The surface this binder covers on sirohydrochlorin cobaltochelatase from Brachymonas denitrificans is a largely hydrophobic patch, formed by helices from both ends of the target sequence and the loops beside them. The binder is a three-helix minibinder of 63 residues. All structures and changes in binding here were computed, not measured.

Target sequence: MTEMDGALLVAHGSRDPAWSQPFEAVAQLLKAGRPGLAVELGFVEIQEPKCLAAGDALARQGCRHVLVIPMFLGAGHHVRVDMAKLLEQLSANWRGVEWRLAPAIGEMPAFHQAVAGVLNEALRTRLDV

Starting binder: SVEEDLRELRRLVAKYMQSGNPKLQDAVFAAFLYLALASKDPSMVNEKTVRFFLRILKEAAKQ

The two are predicted to dock like this:
């Protein structure tokens, strides 16, 4: 019943467009893998769209159940405060939308497995023992 | 060459991910994500992006 119809990816922004390239690629891969899912990427600072505007876009697209996914290695104090404030603002603006906060992606076991894969690749190419 | 730069980027990401340095955390994560995507799709490898991530990692580590 409670299937997500929207995903809000949240990342730090930068003045350099190379910074956001991997985050934009992930958003596109997610869209391609789930054609019925609306996906928006929002930035905490510097870069547009900001997180609130990206969330507004999902609501205007008609999303009713949005997963908010912090694209961070860990969820320290600043991340937790920023995410709580974002969800509070979105919930106040869009009472008909359920906003759920996922764990920071770096805290997920599947991400840990991906990290090990990259590290193993680096070790294989540098250390032939 | 792009291959040498990519190898160095992998090395720095592995090194700095172990350090737990909060100043490096955001840069390491973004660089790692780029590497993971590029390992699955070689068309994502381009010298400009590799050099960008090398630069921000090296500059963050100088602090």
């Amino acid at each position: 019943m409670t299937e997500m119809d929207g995903a809000l990816l949240v990342a730090h922004g930068s003045r350099d467009p190379a910074w956001s390239q991997p985050f934009e690629a992930v958003a596109q891969l997610l869209k391609a893998g789930r054609p019925g899912l609306a996906v928006e990427l929002g930035f905490v600072e510097i870069q547009e769209p900001k997180c609130l505007a990206a969330g507004d876009a999902l609501a205007r697209q008609g999303c009713r159940h949005v997963l908010v996914i912090p694209m961070f290695l860990g969820a320290g104090h600043h991340v937790r405060v920023d995410m709580a404030k974002l969800l509070e603002q979105l919930s106040a603006n869009w009472r008909g939308v359920e906003w759920r906060l996922a764990p920071a992606i770096g805290e997920m076991p599947a991400f840990h497995q991906a990290v090990a894969g990259v590290l193993n690749e680096a070790l294989r190419t540098r250390l032939d023992v | 060459s792009v291959e040498e730069d990519l190898r160095e980027l992998r090395r720095l990401v592995a090194k700095y991910m172990q350090s737990g340095n909060p100043k490096l955390q955001d840069a390491v994560f973004a660089a790692f994500l780029y590497l993971a995507l590029a390992s699955k799709d070689p068309s994502m490898v381009n010298e400009k992006t590799v050099r960008f991530f090398l630069r921000i990692l090296k500059e963050a580590a100088k602090q």

Each variant was made from the best design so far, which I'll call the reference. Edited residues are always the binder's.

The first variant combined Ala30 to Ile with Leu33 to Gln, both in helix 2. Ala30 had rested on target Trp19 and Phe23, and Leu33 on target Pro22 and Phe23. Predicted target engagement fell far below that of the starting design. No reliable bound arrangement emerged, perhaps because Ile crowded the aromatic rings or Gln put a polar amide against a greasy surface.

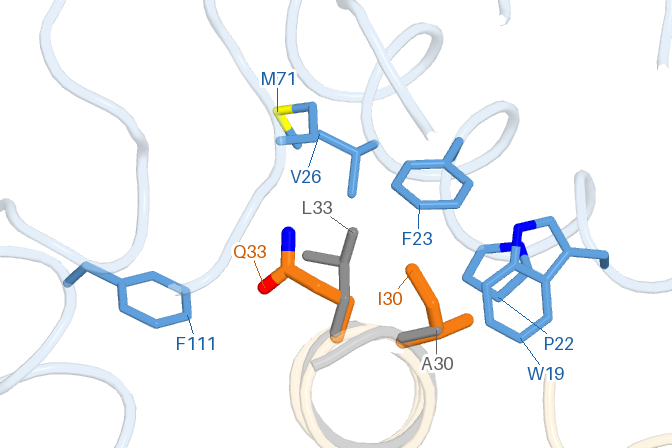
Ala30 to Ile and Leu33 to Gln near target Trp19, Pro22 and Phe23, with old side chains gray, new ones orange and target residues blue. The close-ups each come from a single predicted structure, whose polar contacts are dashed; the text goes by what most predictions agree on, which may be fewer bonds.

Next came Ala27 to Pro and Phe52 to Leu. Ala27 had grazed target Trp19, while Phe52 in helix 3 lay against target Asp16, Ala18 and Trp19. We'd expect much weaker binding than the reference's. The binder could not be placed with confidence. Proline may have distorted helix 2, and Leu offers less flat surface than Phe.

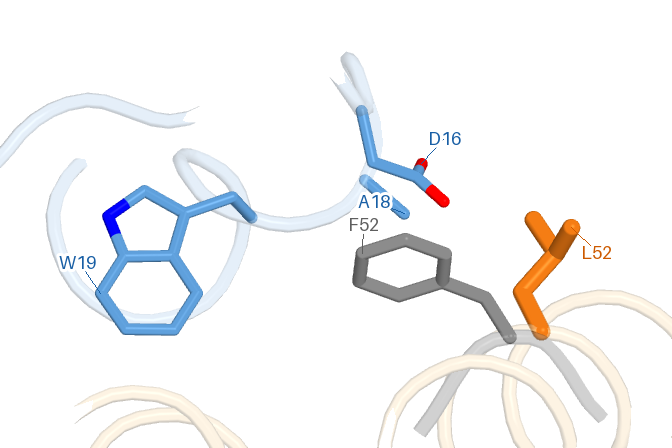
Phe52 to Leu beside target Asp16, Ala18 and Trp19.

Arg11 to Trp, Ala30 to Val and Asn46 to Leu went in together. Arg11 had no lasting contact, Ala30 sat on target Trp19 and Phe23, and the loop residue Asn46 brushed target Gln21. Against the reference, this variant lost on predicted affinity. Its placement was uncertain, and a second setback with a larger residue at 30 suggested limited room there.

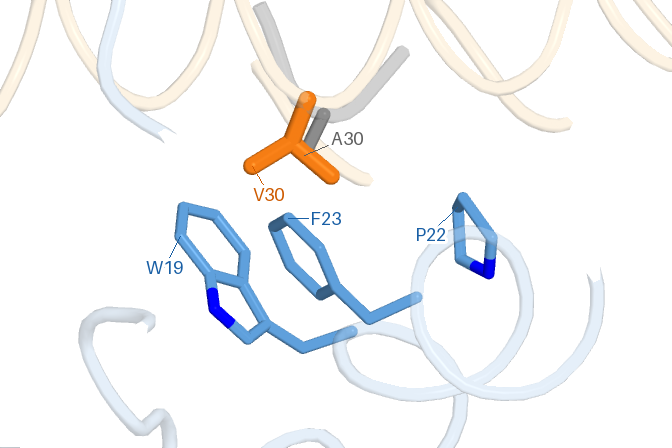
Ala30 to Val beside target Trp19, Pro22 and Phe23.

Phe29 to His was paired with Leu35 to Val in helix 2. Phe29 had filled a pocket of target Phe23, Met71, Phe72, Leu73, Ile105 and Phe111, whereas Leu35 had no consistent partner. Modelled engagement dropped sharply relative to the reference. No convincing complex formed, plausibly because the smaller, more polar His suited that oily pocket poorly.

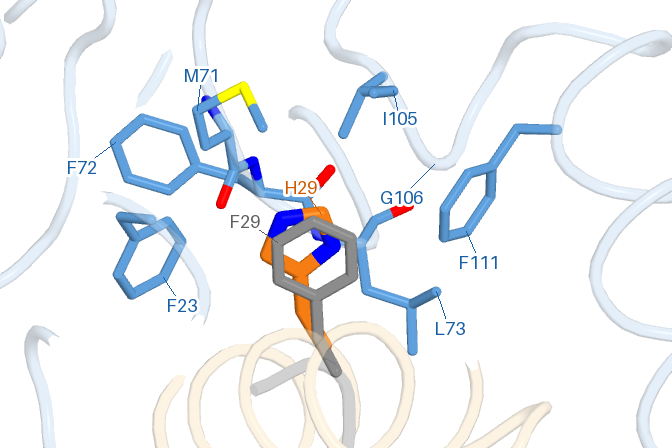
Phe29 to His among target Phe23, Met71, Leu73 and Phe111.

Another variant took the same pocket residue, Phe29, to Trp, along with Met44 to Asn in the loop touching target Ala25. We'd expect it to bind far more weakly than the reference. The docking was unresolved. Trp may have been too big for the pocket, though losing the Met contact could also have mattered.

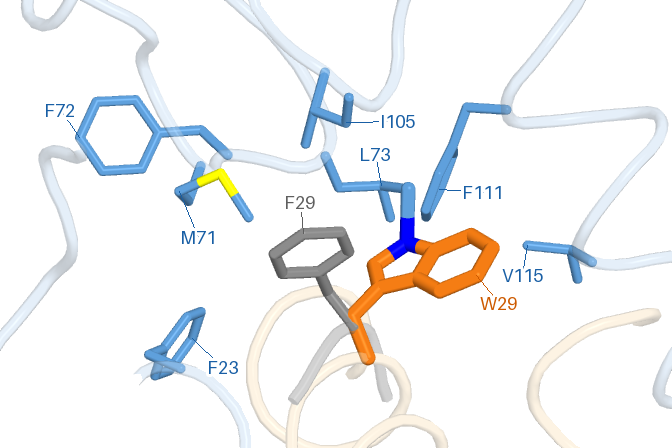
Phe29 to Trp among target Phe23, Phe72, Ile105 and Phe111.

Asp26 to Phe, Leu35 to Phe and Leu37 to Met all fell in helix 2. Asp26 had touched target His12, Leu35 nothing steadily, and Leu37 target Pro22, Ala25 and Val26. The variant lost heavily to the reference on predicted affinity. With no dependable complex, the contacts could not say which edit was responsible.

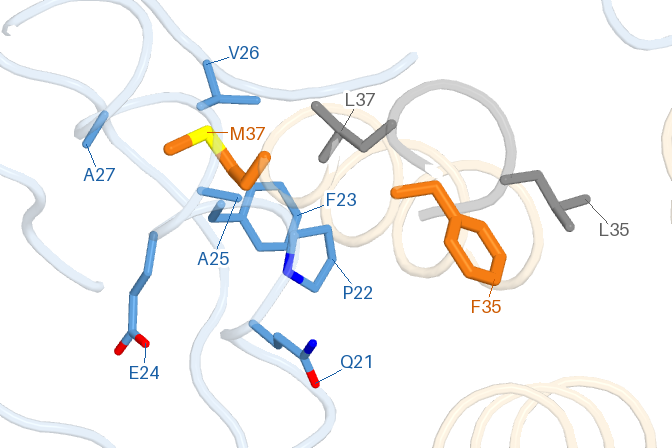
Leu37 to Met and Leu35 to Phe, overlaid on the reference's pose, with target Pro22, Ala25 and Val26.

Phe32 to Leu came with Ile56 to Lys. Phe32 in helix 2 had leaned on target Phe111, Val115 and Val118, and Ile56 in helix 3 on target Trp19. Predicted engagement improved, and this became the reference. Leu32 kept target Phe111 and Val115, and Lys56 still lay on the tryptophan. Leu may have fitted more comfortably, or Lys may have suited an exposed edge with its hydrocarbon stem and charged tip.

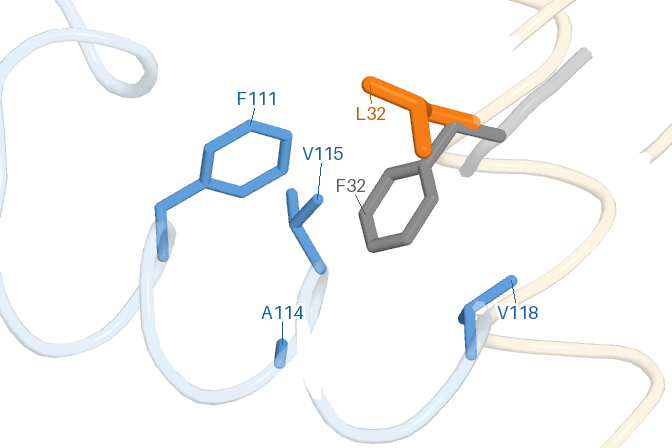
Phe32 to Leu against target Phe111, Val115 and Val118.

Met17 to Arg and Thr49 to Ala followed. Met17 in helix 1 had skimmed target Leu73 and Val115, and Thr49 in helix 3 had hydrogen-bonded to target Gln21. We'd expect weaker binding than the reference's. Arg17 just reached target Leu119, Ala49 made no steady contact, and target Trp19 gained binder Asp26 as a neighbor but lost binder Phe53. Releasing target Gln21 or putting charge near hydrophobic residues could explain the loss.

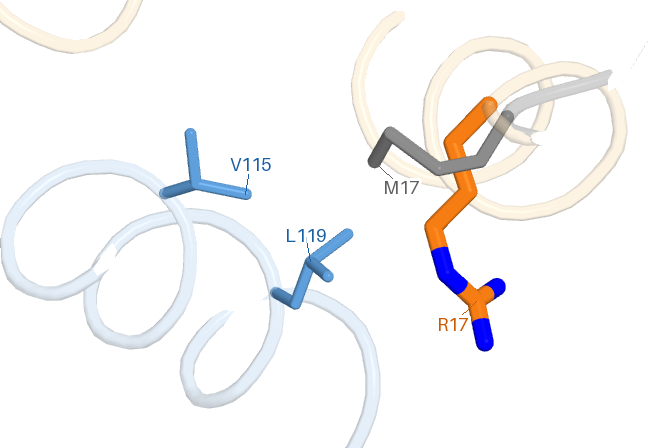
Met17 to Arg near target Val115 and Leu119.

Arg10 to Met was tried with Gln25 to Leu. Arg10 in helix 1 had met target Ala122, and Gln25 in helix 2 had grazed target Leu73. The reference won on predicted affinity. Both contacts persisted, so they don't explain the result, although removing a positive charge near target Glu121 might have contributed.

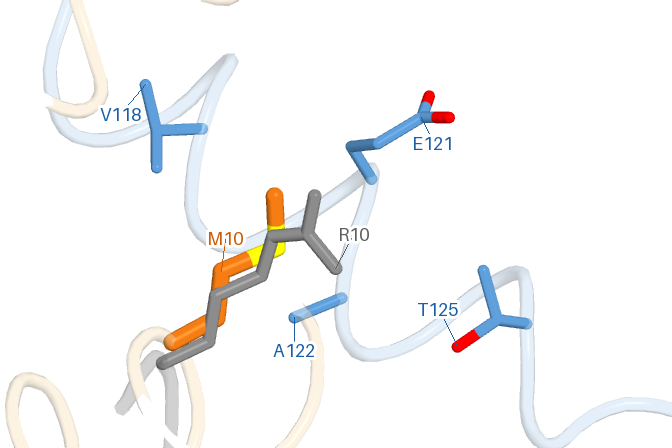
Arg10 to Met near target Val118, Glu121 and Ala122.

Asp26 to Asn and Ser39 to Arg sat at opposite ends of helix 2. Asp26 had rested against target His12, while Ser39 had no regular partner. Computed engagement rose above the reference's, and both edits were kept. Asn26 added a hydrogen bond to that histidine. Arg39 stretched across target Gly117 and Val118 and formed a salt bridge with target Glu121. Either new polar interaction could have helped.

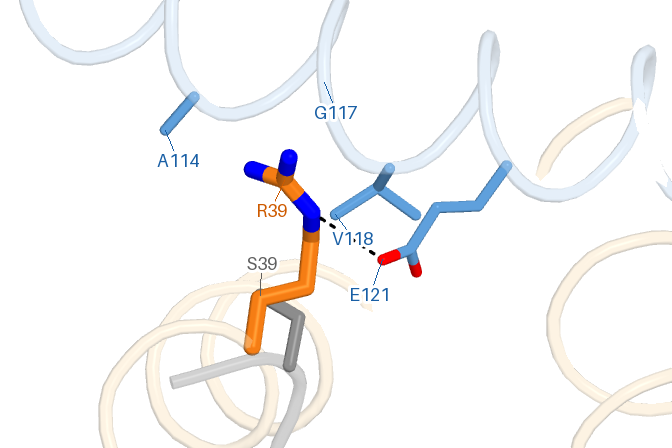
Ser39 to Arg beside target Gly117, Val118 and Glu121.

Then came Ala36 to Ile and Thr49 to Ile. Ala36 in helix 2 had scarcely reached target Ala114 and Val118, and Thr49 had its hydrogen bond to target Gln21. We'd expect much stronger binding than the reference's, so this variant replaced it. Ile36 nestled against target Phe111, Ala114, Val115 and Val118, probably filling spare hydrophobic space. Ile49 traded the hydrogen bond for packing on the same glutamine, so that bond appeared dispensable, though neither edit was tested alone.

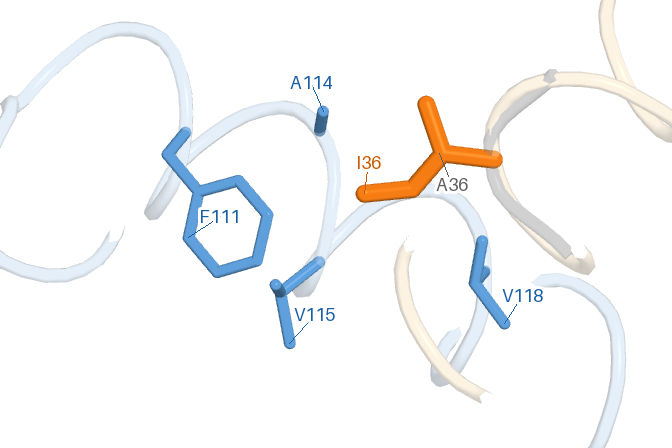
Ala36 to Ile against target Phe111, Ala114, Val115 and Val118.

Tyr34 to Arg and Leu37 to Gln changed two helix 2 residues lying on target Pro22, with Leu37 also on target Val26. On predicted affinity, the variant lost to the reference by a wide margin. No trustworthy binding mode remained, likely because polar side chains covered this nonpolar stretch poorly.

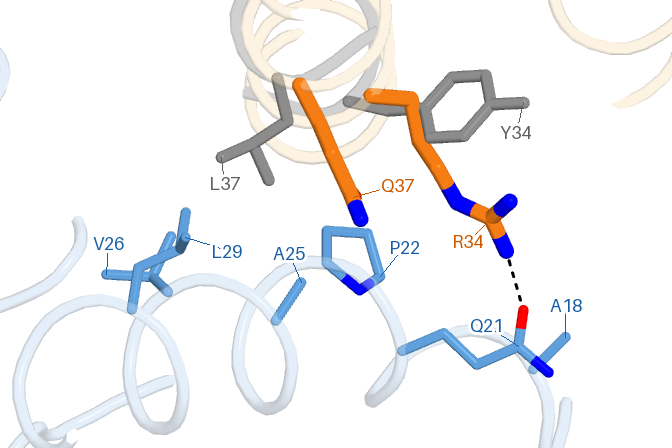
Tyr34 to Arg and Leu37 to Gln near target Gln21, Pro22 and Val26.

Gln18 to Ser, Met44 to Tyr and Leu54 to Gln were combined next. Only Met44 had touched the target, lightly, at Ala25. Predicted engagement improved on the reference, and all three edits were carried forward. Tyr44 settled onto that alanine, while Ser18 and Gln54 stayed off the interface. Binder Arg10 picked up target Glu121 and binder Tyr34 target Gln21, while binder Ile36 lost target Val118. The broad Tyr ring may have helped, but so might indirect effects of the other edits.

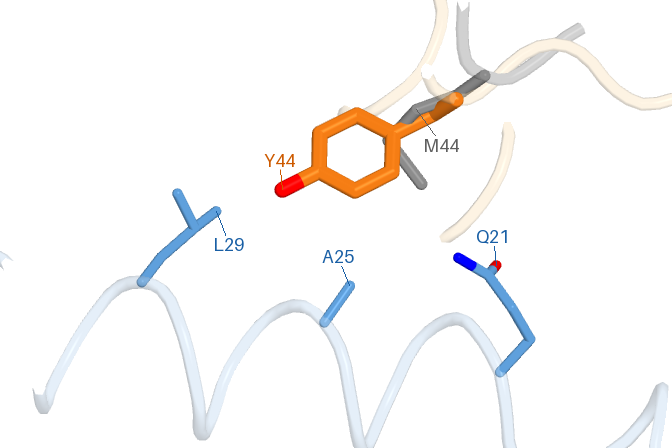
Met44 to Tyr near target Gln21, Ala25 and Leu29.

Ala27 to Glu, Phe29 to Gln and Ile36 to Gln ran along helix 2. Ala27 had brushed target Trp19, Phe29 occupied its pocket, and Ile36 lay on target Phe111 and Ala114. We'd expect binding far weaker than the reference's. The binder found no clear seat, probably because burying polar groups in place of hydrocarbons carries a desolvation cost.

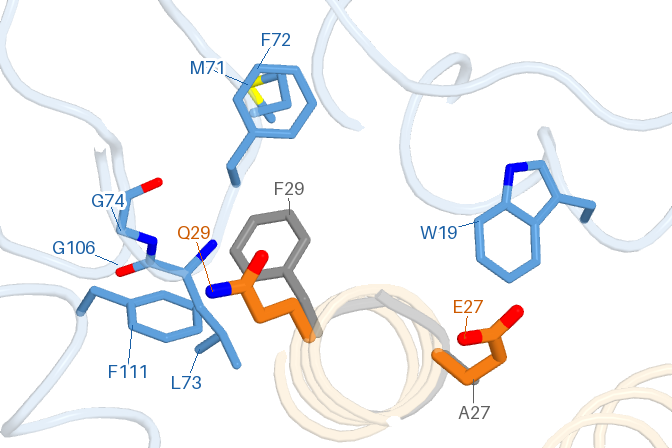
Phe29 to Gln and Ala27 to Glu, overlaid on the reference's pose, with target Trp19, Met71 and Phe111.

Arg11 to Asn and Tyr34 to Gln accompanied a reversal, Leu32 to Phe. Arg11 had no stable contact, Leu32 touched target Phe111 and Val115, and Tyr34 covered target Gln21 and Pro22. Modelled engagement was greatly reduced from the reference's. The complex was too uncertain to read. Phe32 had been tolerated in the starting design, so I'd suspect the missing Tyr ring, or crowding between Phe32 and the binder's newer Ile36.

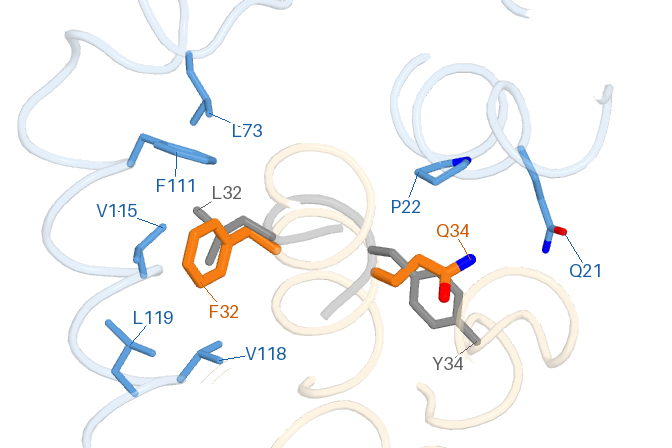
Leu32 to Phe and Tyr34 to Gln with target Gln21, Pro22, Phe111 and Val115.

Ala30 to Trp and Phe52 to Asn altered two neighbors of target Trp19. Ala30 had also touched target Phe23, and Phe52 target Asp16 and Ala18. The variant trailed the reference badly on predicted affinity. It had no well-defined bound position, again consistent with tight space at 30, though Asn also removed an aromatic contact.

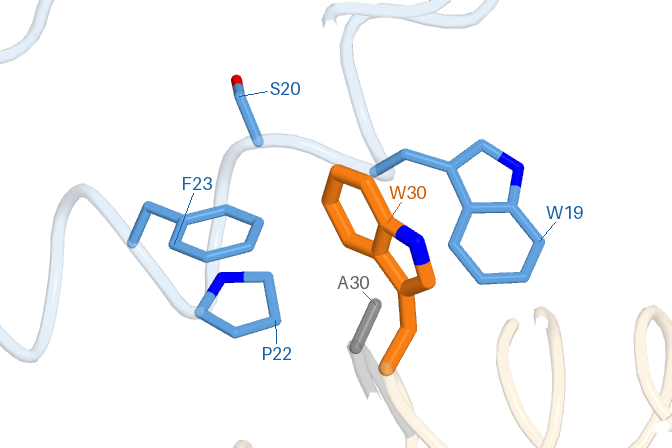
Ala30 to Trp beside target Trp19, Pro22 and Phe23.

Asn26 to Gln went in with Ala27 to Gln. Asn26 had hydrogen-bonded to target His12, and Ala27 had skimmed target Trp19. We'd expect weaker binding than the reference's. Gln26 kept its bond, Gln27 made one to the tryptophan, and binder Lys56 left that ring for a salt bridge with target Asp16. Binder Tyr34 also lost target Gln21. The added polar links apparently did not repay the lost packing.

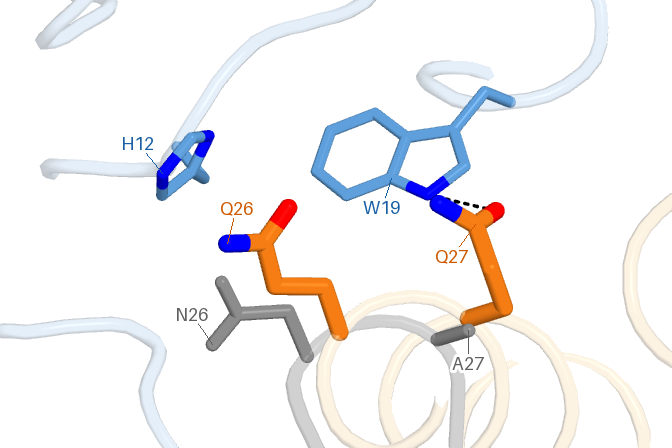
Asn26 to Gln and Ala27 to Gln beside target His12 and Trp19.

Ala14 to Trp in helix 1 was paired with Gln25 to Trp. Ala14 had lightly touched target Leu119 and Ala122, and Gln25 target Leu73. Against the reference, this variant lost on predicted affinity. Trp14 lay against target Leu119 and Trp25 against target Leu73, so the contacts alone don't account for the decline.

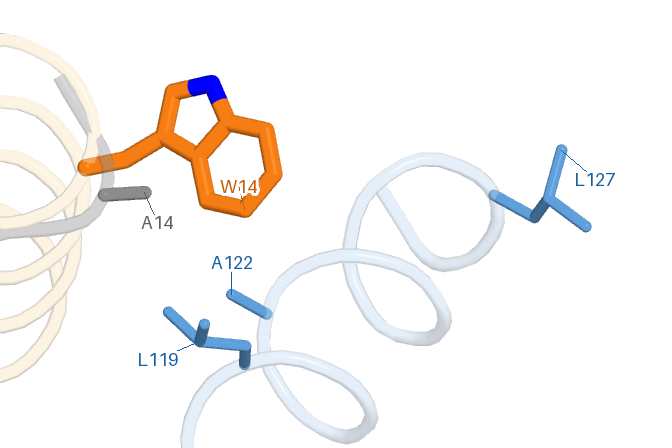
Ala14 to Trp near target Leu119, Ala122 and Leu127.

The best design overall was the one that added Gln18 to Ser, Met44 to Tyr and Leu54 to Gln. It also carried Asp26 to Asn, Phe32 to Leu, Ala36 to Ile, Ser39 to Arg, Thr49 to Ile and Ile56 to Lys. It was predicted to bind far better than the start, with a confidently modelled interface.

Final binder: SVEEDLRELRRLVAKYMSSGNPKLQNAVFAALLYLILARKDPSYVNEKIVRFFQRKLKEAAKQ

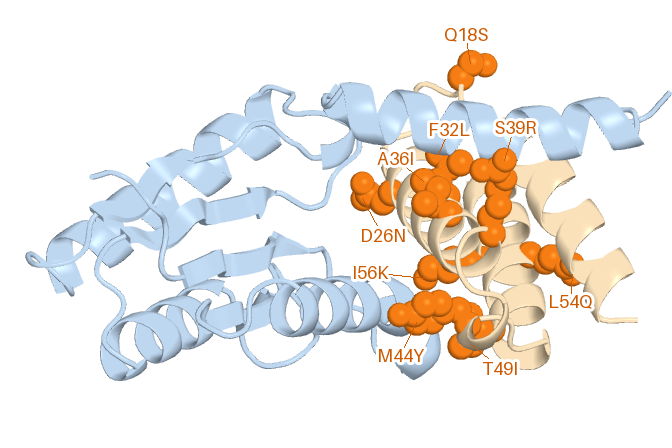
The whole final complex, with the target pale blue, the binder pale orange and side chains that differ from the start as orange spheres.

For this target, the predictions favor a hydrophobic face on binder helix 2: Phe29 in the pocket, a small Ala30 against target Trp19 and Phe23, and aliphatic Leu32 and Ile36 on target Phe111. Binder Leu33, Tyr34 and Leu37 should cover target Pro22, with binder Phe52, Phe53 and Lys56 around target Trp19. At the rim, they favor Asn26 bonding to target His12, Tyr44 on target Ala25, Ile49 on target Gln21, and Arg39 along target Gly117 and Val118, although its salt bridge did not persist. Because edits always came in groups, each preference is an inference. With that caveat, the predictions argue against enlarging position 30, replacing Phe29, putting proline in helix 2 or polar residues on its hydrophobic face, and adding bulk or hydrogen bonds at the edge simply to gain contacts.